# Fitting a minibinder to the strands and loops of a zinc finger

A surface of short strands and glycine-rich loops poses a mixed chemical problem. Aromatic rings lie beside hydroxyl groups and exposed backbone, so a binder that covers the rings also risks stripping water from their polar neighbours. Such a surface was the site on this target, a zinc finger CHC2-type domain-containing protein from the Parcubacteria group.

Target sequence: MGAERHIKRLKWLLYSKNKQTSDKGRITQSDIEYAGSVPLEELVDVQLRTGGKTLFGLCPFHEERSPSFHIYPEQNRWHCFGCGESGDSITFIQLRQGLGFIEAVKYLTGLSV

Starting minibinder, 92 residues: QRRRLPNGRYYDLDYVLEELMPDVDYSPEEVAELIRNARRNARRNIRRLRAGRASPAERAKLRERLAMKIAMARHLGYPGADRYARILRELQ

The predicted pose of the binder on its target:
Amino acid sequence: MGAERHIKRLKWLLYSKNKQTSDKGRITQSDIEYAGSVPLEELVDVQLRTGGKTLFGLCPFHEERSPSFHIYPEQNRWHCFGCGESGDSITFIQLRQGLGFIEAVKYLTGLSV
Amino acid sequence: QRRRLPNGRYYDLDYVLEELMPDVDYSPEEVAELIRNARRNARRNIRRLRAGRASPAERAKLRERLAMKIAMARHLGYPGADRYARILRELQ
Repeated sequence: MGAERHIKRLKWLLYSKNKQTSDKGRITQSDIEYAGSVPLEELVDVQLRTGGKTLFGLCPFHEERSPSFHIYPEQNRWHCFGCGESGDSITFIQLRQGLGFIEAVKYLTGLSV
Repeated sequence: QRRRLPNGRYYDLDYVLEELMPDVDYSPEEVAELIRNARRNARRNIRRLRAGRASPAERAKLRERLAMKIAMARHLGYPGADRYARILRELQ
């Protein structure tokens, strides 16, 4: 429990330190890698149940009564077997917020949109 | 086989079946509804693919959606999923 929070904080600190030295406003590969690593369980705004090694719930992208939206925390990916959408944290934010790729990366890294 | 996913959006049936099937304990009511939904959506996607009016991007998305429906239905024990899998293979 505490170790996971500590590791997350260290990753953010390393990322933010490196970003202070990069070109302002431009998206780098490091930005993309960090954005994709933001845990989906912190981004998803629907109620989730534990299902073995996955989390699952009702899909935020289409209406349904049975849960078909799945998160695979070890891979940090999601799939909806109801509507067929899938992706990582960047794709999730693109669909959830209606953003393009660059804007979704900026959203996830805290950069100005 | 693992795939490099351009923009995180591409899957085929084998990848879904082998890597993504959920370890989830659905209720009998949830199973029944998921199978009904999979059948309905698979038929819809097949009709759209057969109509030949989808753009290449739309076609790729429809094929991915069909693969996910087939994989879920097969995982849930629906025997008709094999017919849909055959159709997907034919609708390249």

All structures and effects described here came from computation, and none was measured in an experiment. Each variant was made from the current lead, the best design up to that point, and every change was in the binder.

## Helix 3 and the target's cysteine loop

The first variant, K69Y, was predicted to improve binding greatly. In helix 3 of the binder, K69 had rested against target G82, whereas the tyrosine lightly brushed the whole stretch from target F81 to G84. Binder P22 lost its contact with target F81. A neutral ring may have suited this loop better than a charged lysine, though such faint contacts hardly explained the size of the gain. This variant became the current lead.

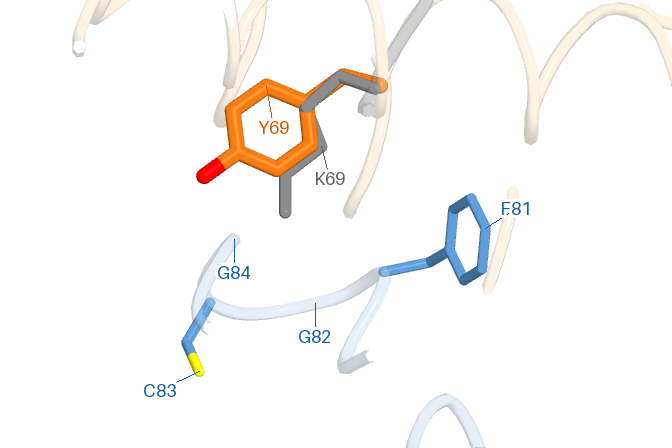
K69Y beside target F81, G82, C83 and G84, with the old side chain gray, the new one orange and target residues blue. Each close-up shows one of several predicted models, with close polar atoms joined by dashes; only those that persist from model to model count as bonds in the text.

## Helices 1 and 2 and their connecting loop

Together, V16M, Y26R and L34K were predicted to impair binding severely. In the current lead, binder V16 lay against target Y72, binder Y26 against target P67, and binder L34 against target S66. The variant could not be placed reliably on the target. Putting positive charges at packing positions may have been costly, but no single change could be blamed.

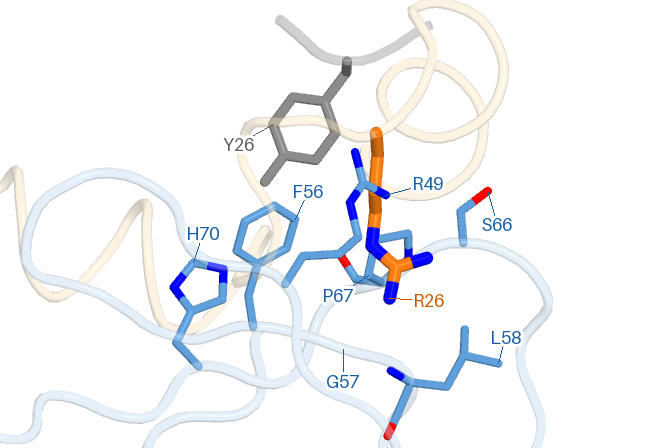
Y26R, overlaid on the earlier pose, near target R49, F56, S66, P67 and H70.

A large loss of binding was also predicted for L20Y, E30L and L34H. Binder L20 had touched target Y72 and made a backbone hydrogen bond to target T54, while binder E30 had formed a salt bridge with target R49. Leucine could not supply that charge pairing, and histidine put a polar ring where binder L34 had met target S66. Without a dependable model of the complex, these remained possible causes only.

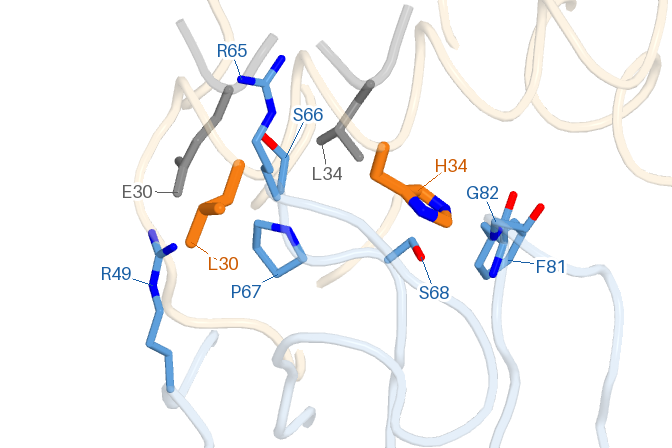
E30L and L34H, overlaid on the earlier pose, with target R49, S66, P67 and S68.

The next variant combined L34E with Y69Q and was predicted to impair binding sharply. It replaced the leucine beside target S66 with an acid, and the ring beside the target's cysteine loop with an amide. No trustworthy arrangement emerged, and the effects of the two changes could not be separated.

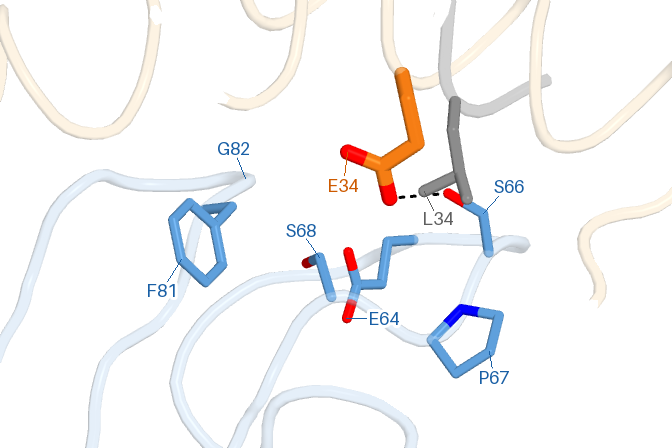
L34E among target E64, S66, P67, S68 and F81.

L20E, D23Q and E30Q were predicted to impair binding. The binder shifted, and its Q30 still met target S66 but lacked the salt bridge to target R49. Binder E20 only grazed target Y72, plausibly because a carboxylate covers an aromatic ring less well than leucine does. A new hydrogen bond between the backbones of binder Q23 and target G51 apparently did not compensate.

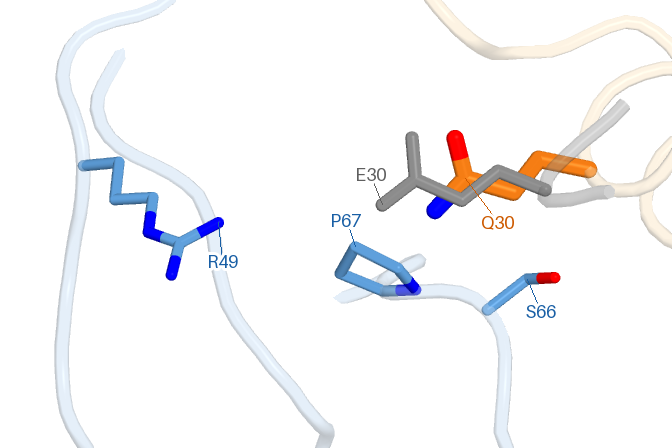
E30Q beside target R49, S66 and P67.

Pairing D23E with L34E was predicted to impair binding greatly. Binder D23 had skimmed target G51 and G52, and the variant had no reliable placement. The change at position 23 merely lengthened an acid, while that at 34 turned a hydrocarbon into a charge, making it the likelier cause on chemical grounds.

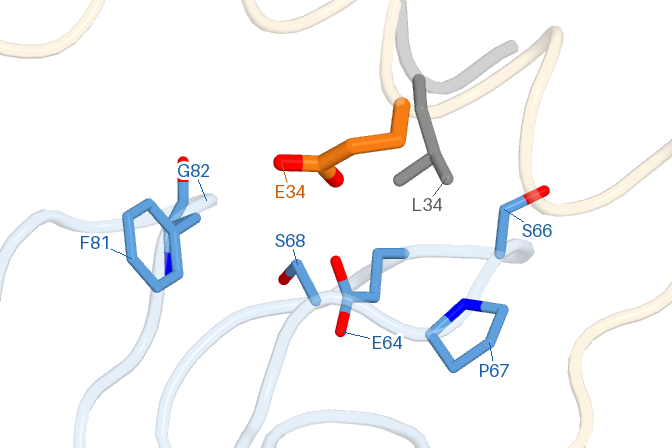
L34E, overlaid on the earlier pose, near target E64, S66, P67 and S68.

## The N-terminal loop and position 69

For L5V, Y11R and D23N, the prediction was a severe impairment of binding. Binder Y11 had nestled against target Y72, Q75 and R77, with binder L5 just reaching target Q75. In the shifted complex, neither V5 nor R11 of the binder held a steady contact, while its N23 still skimmed target G51 and G52. Losing the ring, or placing a positive charge where it had met target R77, may have loosened this edge.

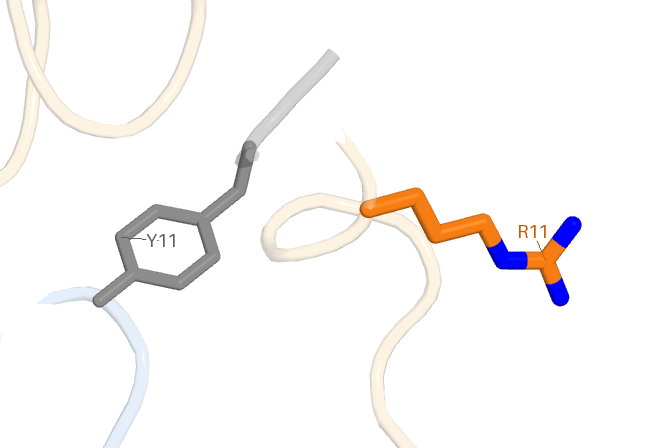
Y11R, with the old binder overlaid on the new pose and no target residue close enough to draw.

Y11S, L13F and Y69W together were predicted to impair binding. The binder moved, its S11 made no lasting contact, and its residue 13 exchanged target F81 for target R77. Binder W69 did form a hydrogen bond to the backbone of target F81 and lay against target C83 and G84. Closer contact at one position thus came with a poorer overall prediction, perhaps again because the ring at binder position 11 was gone.

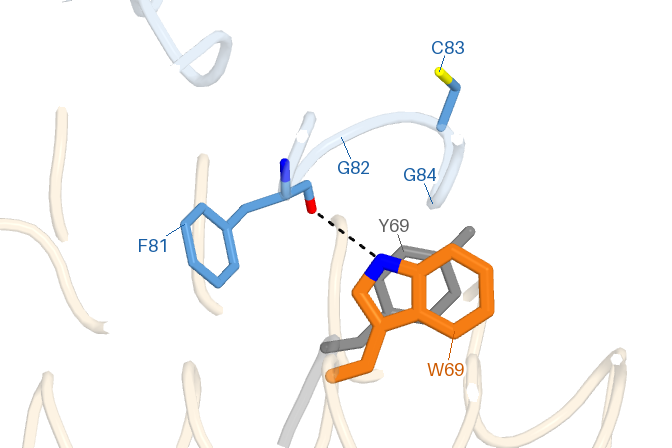
Y69W beside target F81, G82, C83 and G84.

The combination of R3S, D23N and Y69K was predicted to impair binding heavily. Binder R3 had hydrogen bonded to the backbone of target Q75, although it sat near the like charge of target R77. The variant could not be positioned with confidence. Restoring lysine undid the earlier gain, but the starting design had formed a defined interface with that lysine, so the other changes probably contributed.

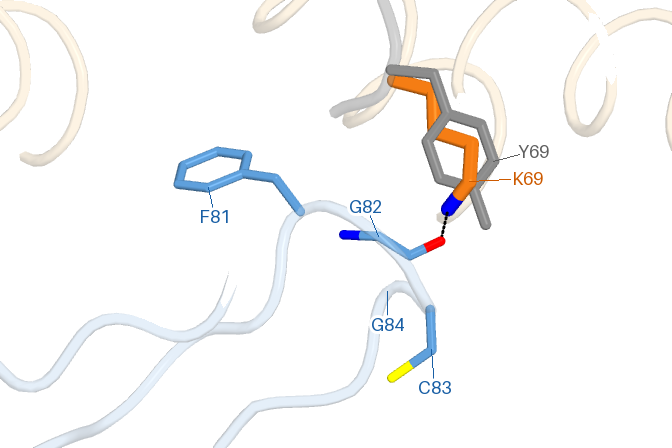
Y69K with target F81, G82, C83 and G84.

## Helices 2 and 3 near target S66 and G84

E33D with R65H was predicted to improve binding. Binder E33 had formed a salt bridge with target R65, whereas the shorter aspartate hydrogen bonded to both the backbone and the side chain of target S66. Binder position 65 gave up its salt bridge to target E85, and the histidine bonded to the backbone of target G84. Binder K61 now paired with target E85, and binder R3 no longer crowded target R77.

Shorter polar side chains may have fitted this exposed backbone more closely, though neither change was tested alone. Both joined K69Y in the current lead.

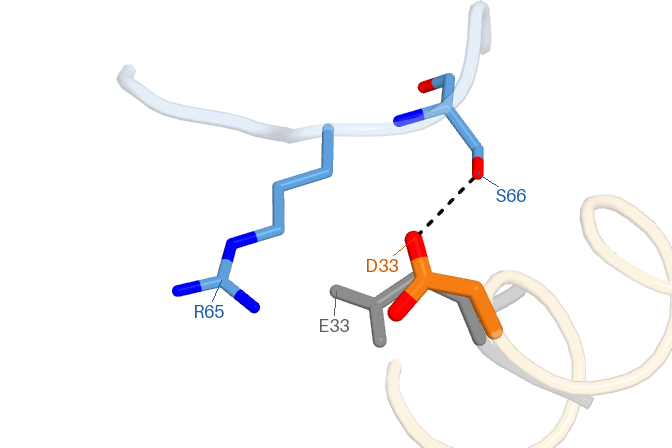
E33D beside target R65 and S66.

On this new background, L34E and H65D were predicted to impair binding. Binder L34 had lain against target S66 and S68. In the shifted complex, the glutamate hydrogen bonded to target S68 but came close to the negative charge of target E64. Binder D65 touched target H79, lacking the histidine's bond to target G84, and binder Y11 and V16 both left target Y72.

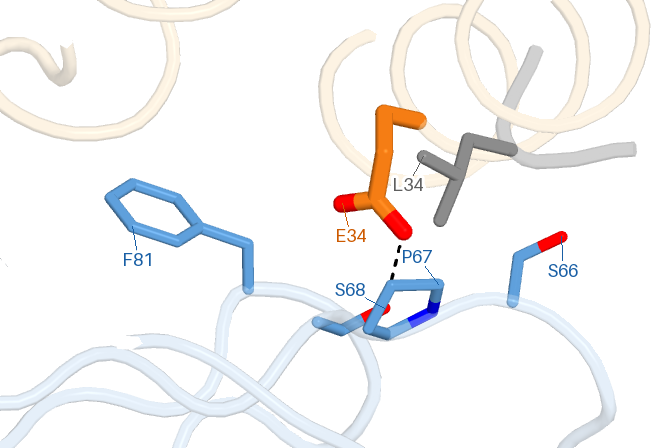
L34E with target S66, P67, S68 and F81.

L34E alone was predicted to impair binding drastically. No credible complex was obtained, and here the loss could be assigned to one change. The likely reasons were the cost of shielding a carboxylate from water where leucine had met target S66 and S68, and repulsion from target E64. The result also raised the possibility that L34E had masked the effects of its earlier partners.

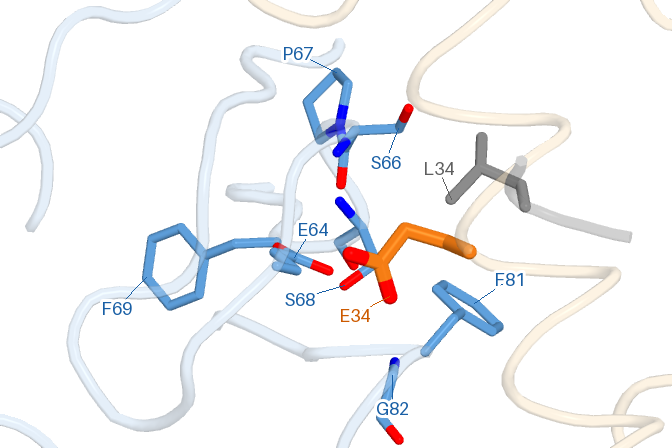
L34E, overlaid on the earlier pose, among target E64, S66, S68, F69 and F81.

## Around target H79 and the glycine turns

D23E, H65D and Y69Q were together predicted to improve binding. The binder settled into a new position, where its D65 lay against target H79 and hydrogen bonded to target S86, in place of the histidine's bond to target G84. Binder Q69 hydrogen bonded to target H79, whereas the tyrosine had only brushed the cysteine loop. Binder E23 stayed against target G52 and added a backbone-to-backbone bond with target G51.

Elsewhere, binder Y15 bonded to target Q75, binder E19 paired with target K53, and binder P22 replaced M21 against target H70. Binder Y11 and V16 lost contact with target Y72. The new polar contacts plausibly outweighed the lost packing, although credit belonged to the changes as a set. Each had previously appeared in a losing variant, always alongside L34E. All three were carried into the current lead, which retained E33D.

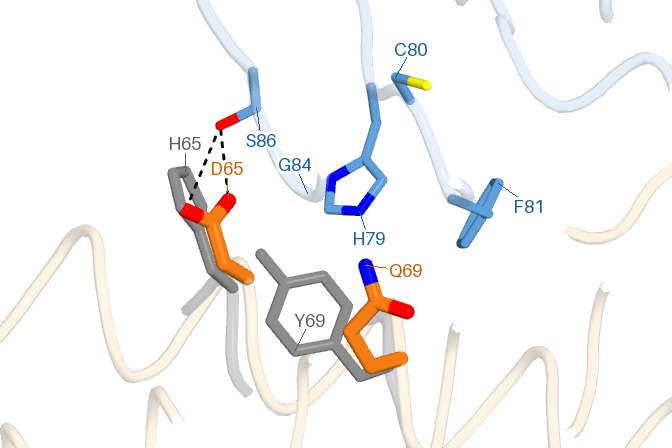
H65D and Y69Q, with the old binder overlaid on the new pose, near target H79, C80, F81, G84 and S86.

The single change R44S was predicted to impair binding. From helix 2, binder R44 had reached the backbone of target C83 with a hydrogen bond, and serine, presumably too short, made no steady contact. The effect spread to helix 3, where binder Q69 lost its bond to target H79 and binder D65 switched its bond from target S86 to H79. A new salt bridge between binder E29 and target R65 did not make up the difference.

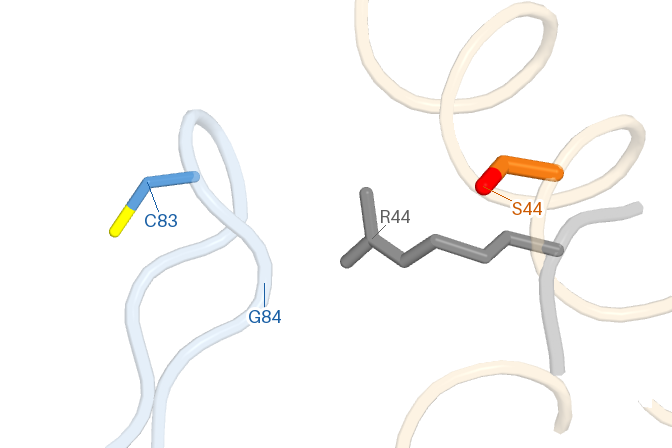
R44S beside target C83 and G84.

M68F was predicted to impair binding by a wide margin. Methionine and phenylalanine both lay against target Y72, H79 and F81, so their immediate partners did not explain the result. However, binder D65 no longer rested on target H79, and binder Q69 lost its bond to that residue. The rigid ring may have disturbed a fit that flexible methionine allowed, even though binder E30 regained its salt bridge with target R49.

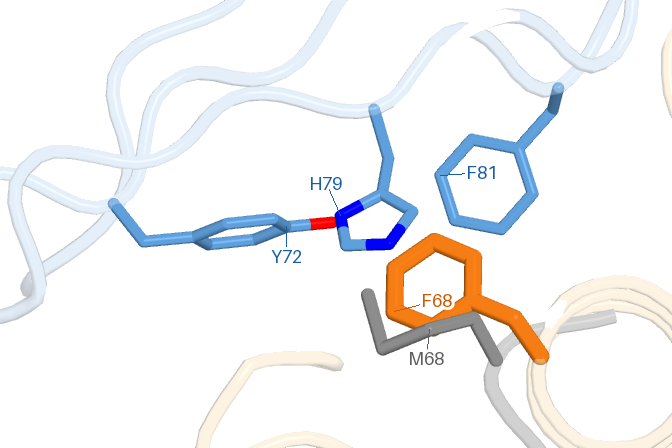
M68F among target Y72, H79 and F81.

With V16L, E19N and E23K, binding was predicted to be impaired. Binder position 16 had no stable contact before or after, and binder K23 kept the backbone bond to target G51, though not the packing against target G52. Neutral N19 of the binder only grazed target K53, and binder Y15 lost its bond to target Q75. The missing salt bridge to target K53 was a plausible cause, but it was not isolated.

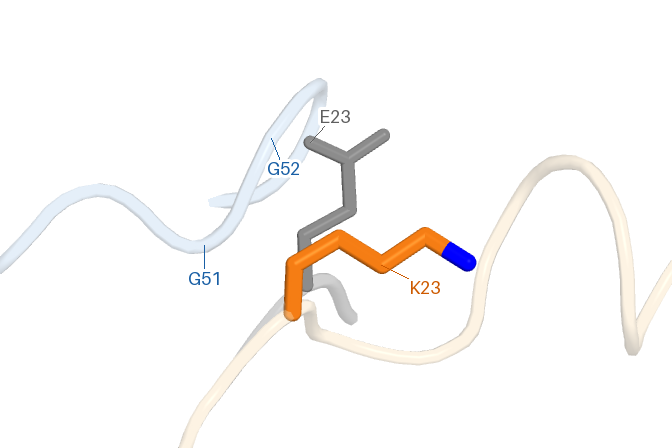
E23K beside target G51 and G52.

## What this surface asked of a binder

The best design overall came from the D23E, H65D and Y69Q variant. It differed from the start by D23E, E33D, R65D and K69Q, which together were predicted to improve binding greatly, with a confidently modelled interface.

Final sequence: QRRRLPNGRYYDLDYVLEELMPEVDYSPEEVADLIRNARRNARRNIRRLRAGRASPAERAKLREDLAMQIAMARHLGYPGADRYARILRELQ

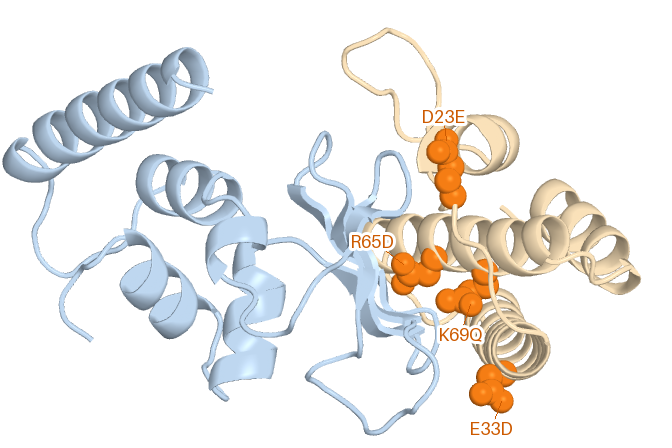
The whole final complex, with the target pale blue, the binder pale orange and side chains that differ from the start as orange spheres.

The predictions favored flexible nonpolar side chains against the target's rings: binder M68 on target Y72, H79 and F81, supported in the final model by binder L20 and M72. Beside them, they favored a short acid at binder position 65 and an amide at 69, together facing target H79 and S86. On helix 2, the preferred design had aspartate at 33 for target S66, leucine at 34 against target S68, and a long hydrogen bond donor at 44 for the backbone of target C83. Binder R40 and N41 also bonded to that loop's backbone but were never varied. At the edge, an acid at binder position 19 complemented target K53.

The clearest things to avoid, each predicted from a single change, were an acid at binder position 34, a short side chain such as serine at 44, and a rigid phenyl ring at 68. Charged replacements at binder positions 11, 20 and 26, and loss of the acid at 30, were also disfavored, though only in combination with other changes.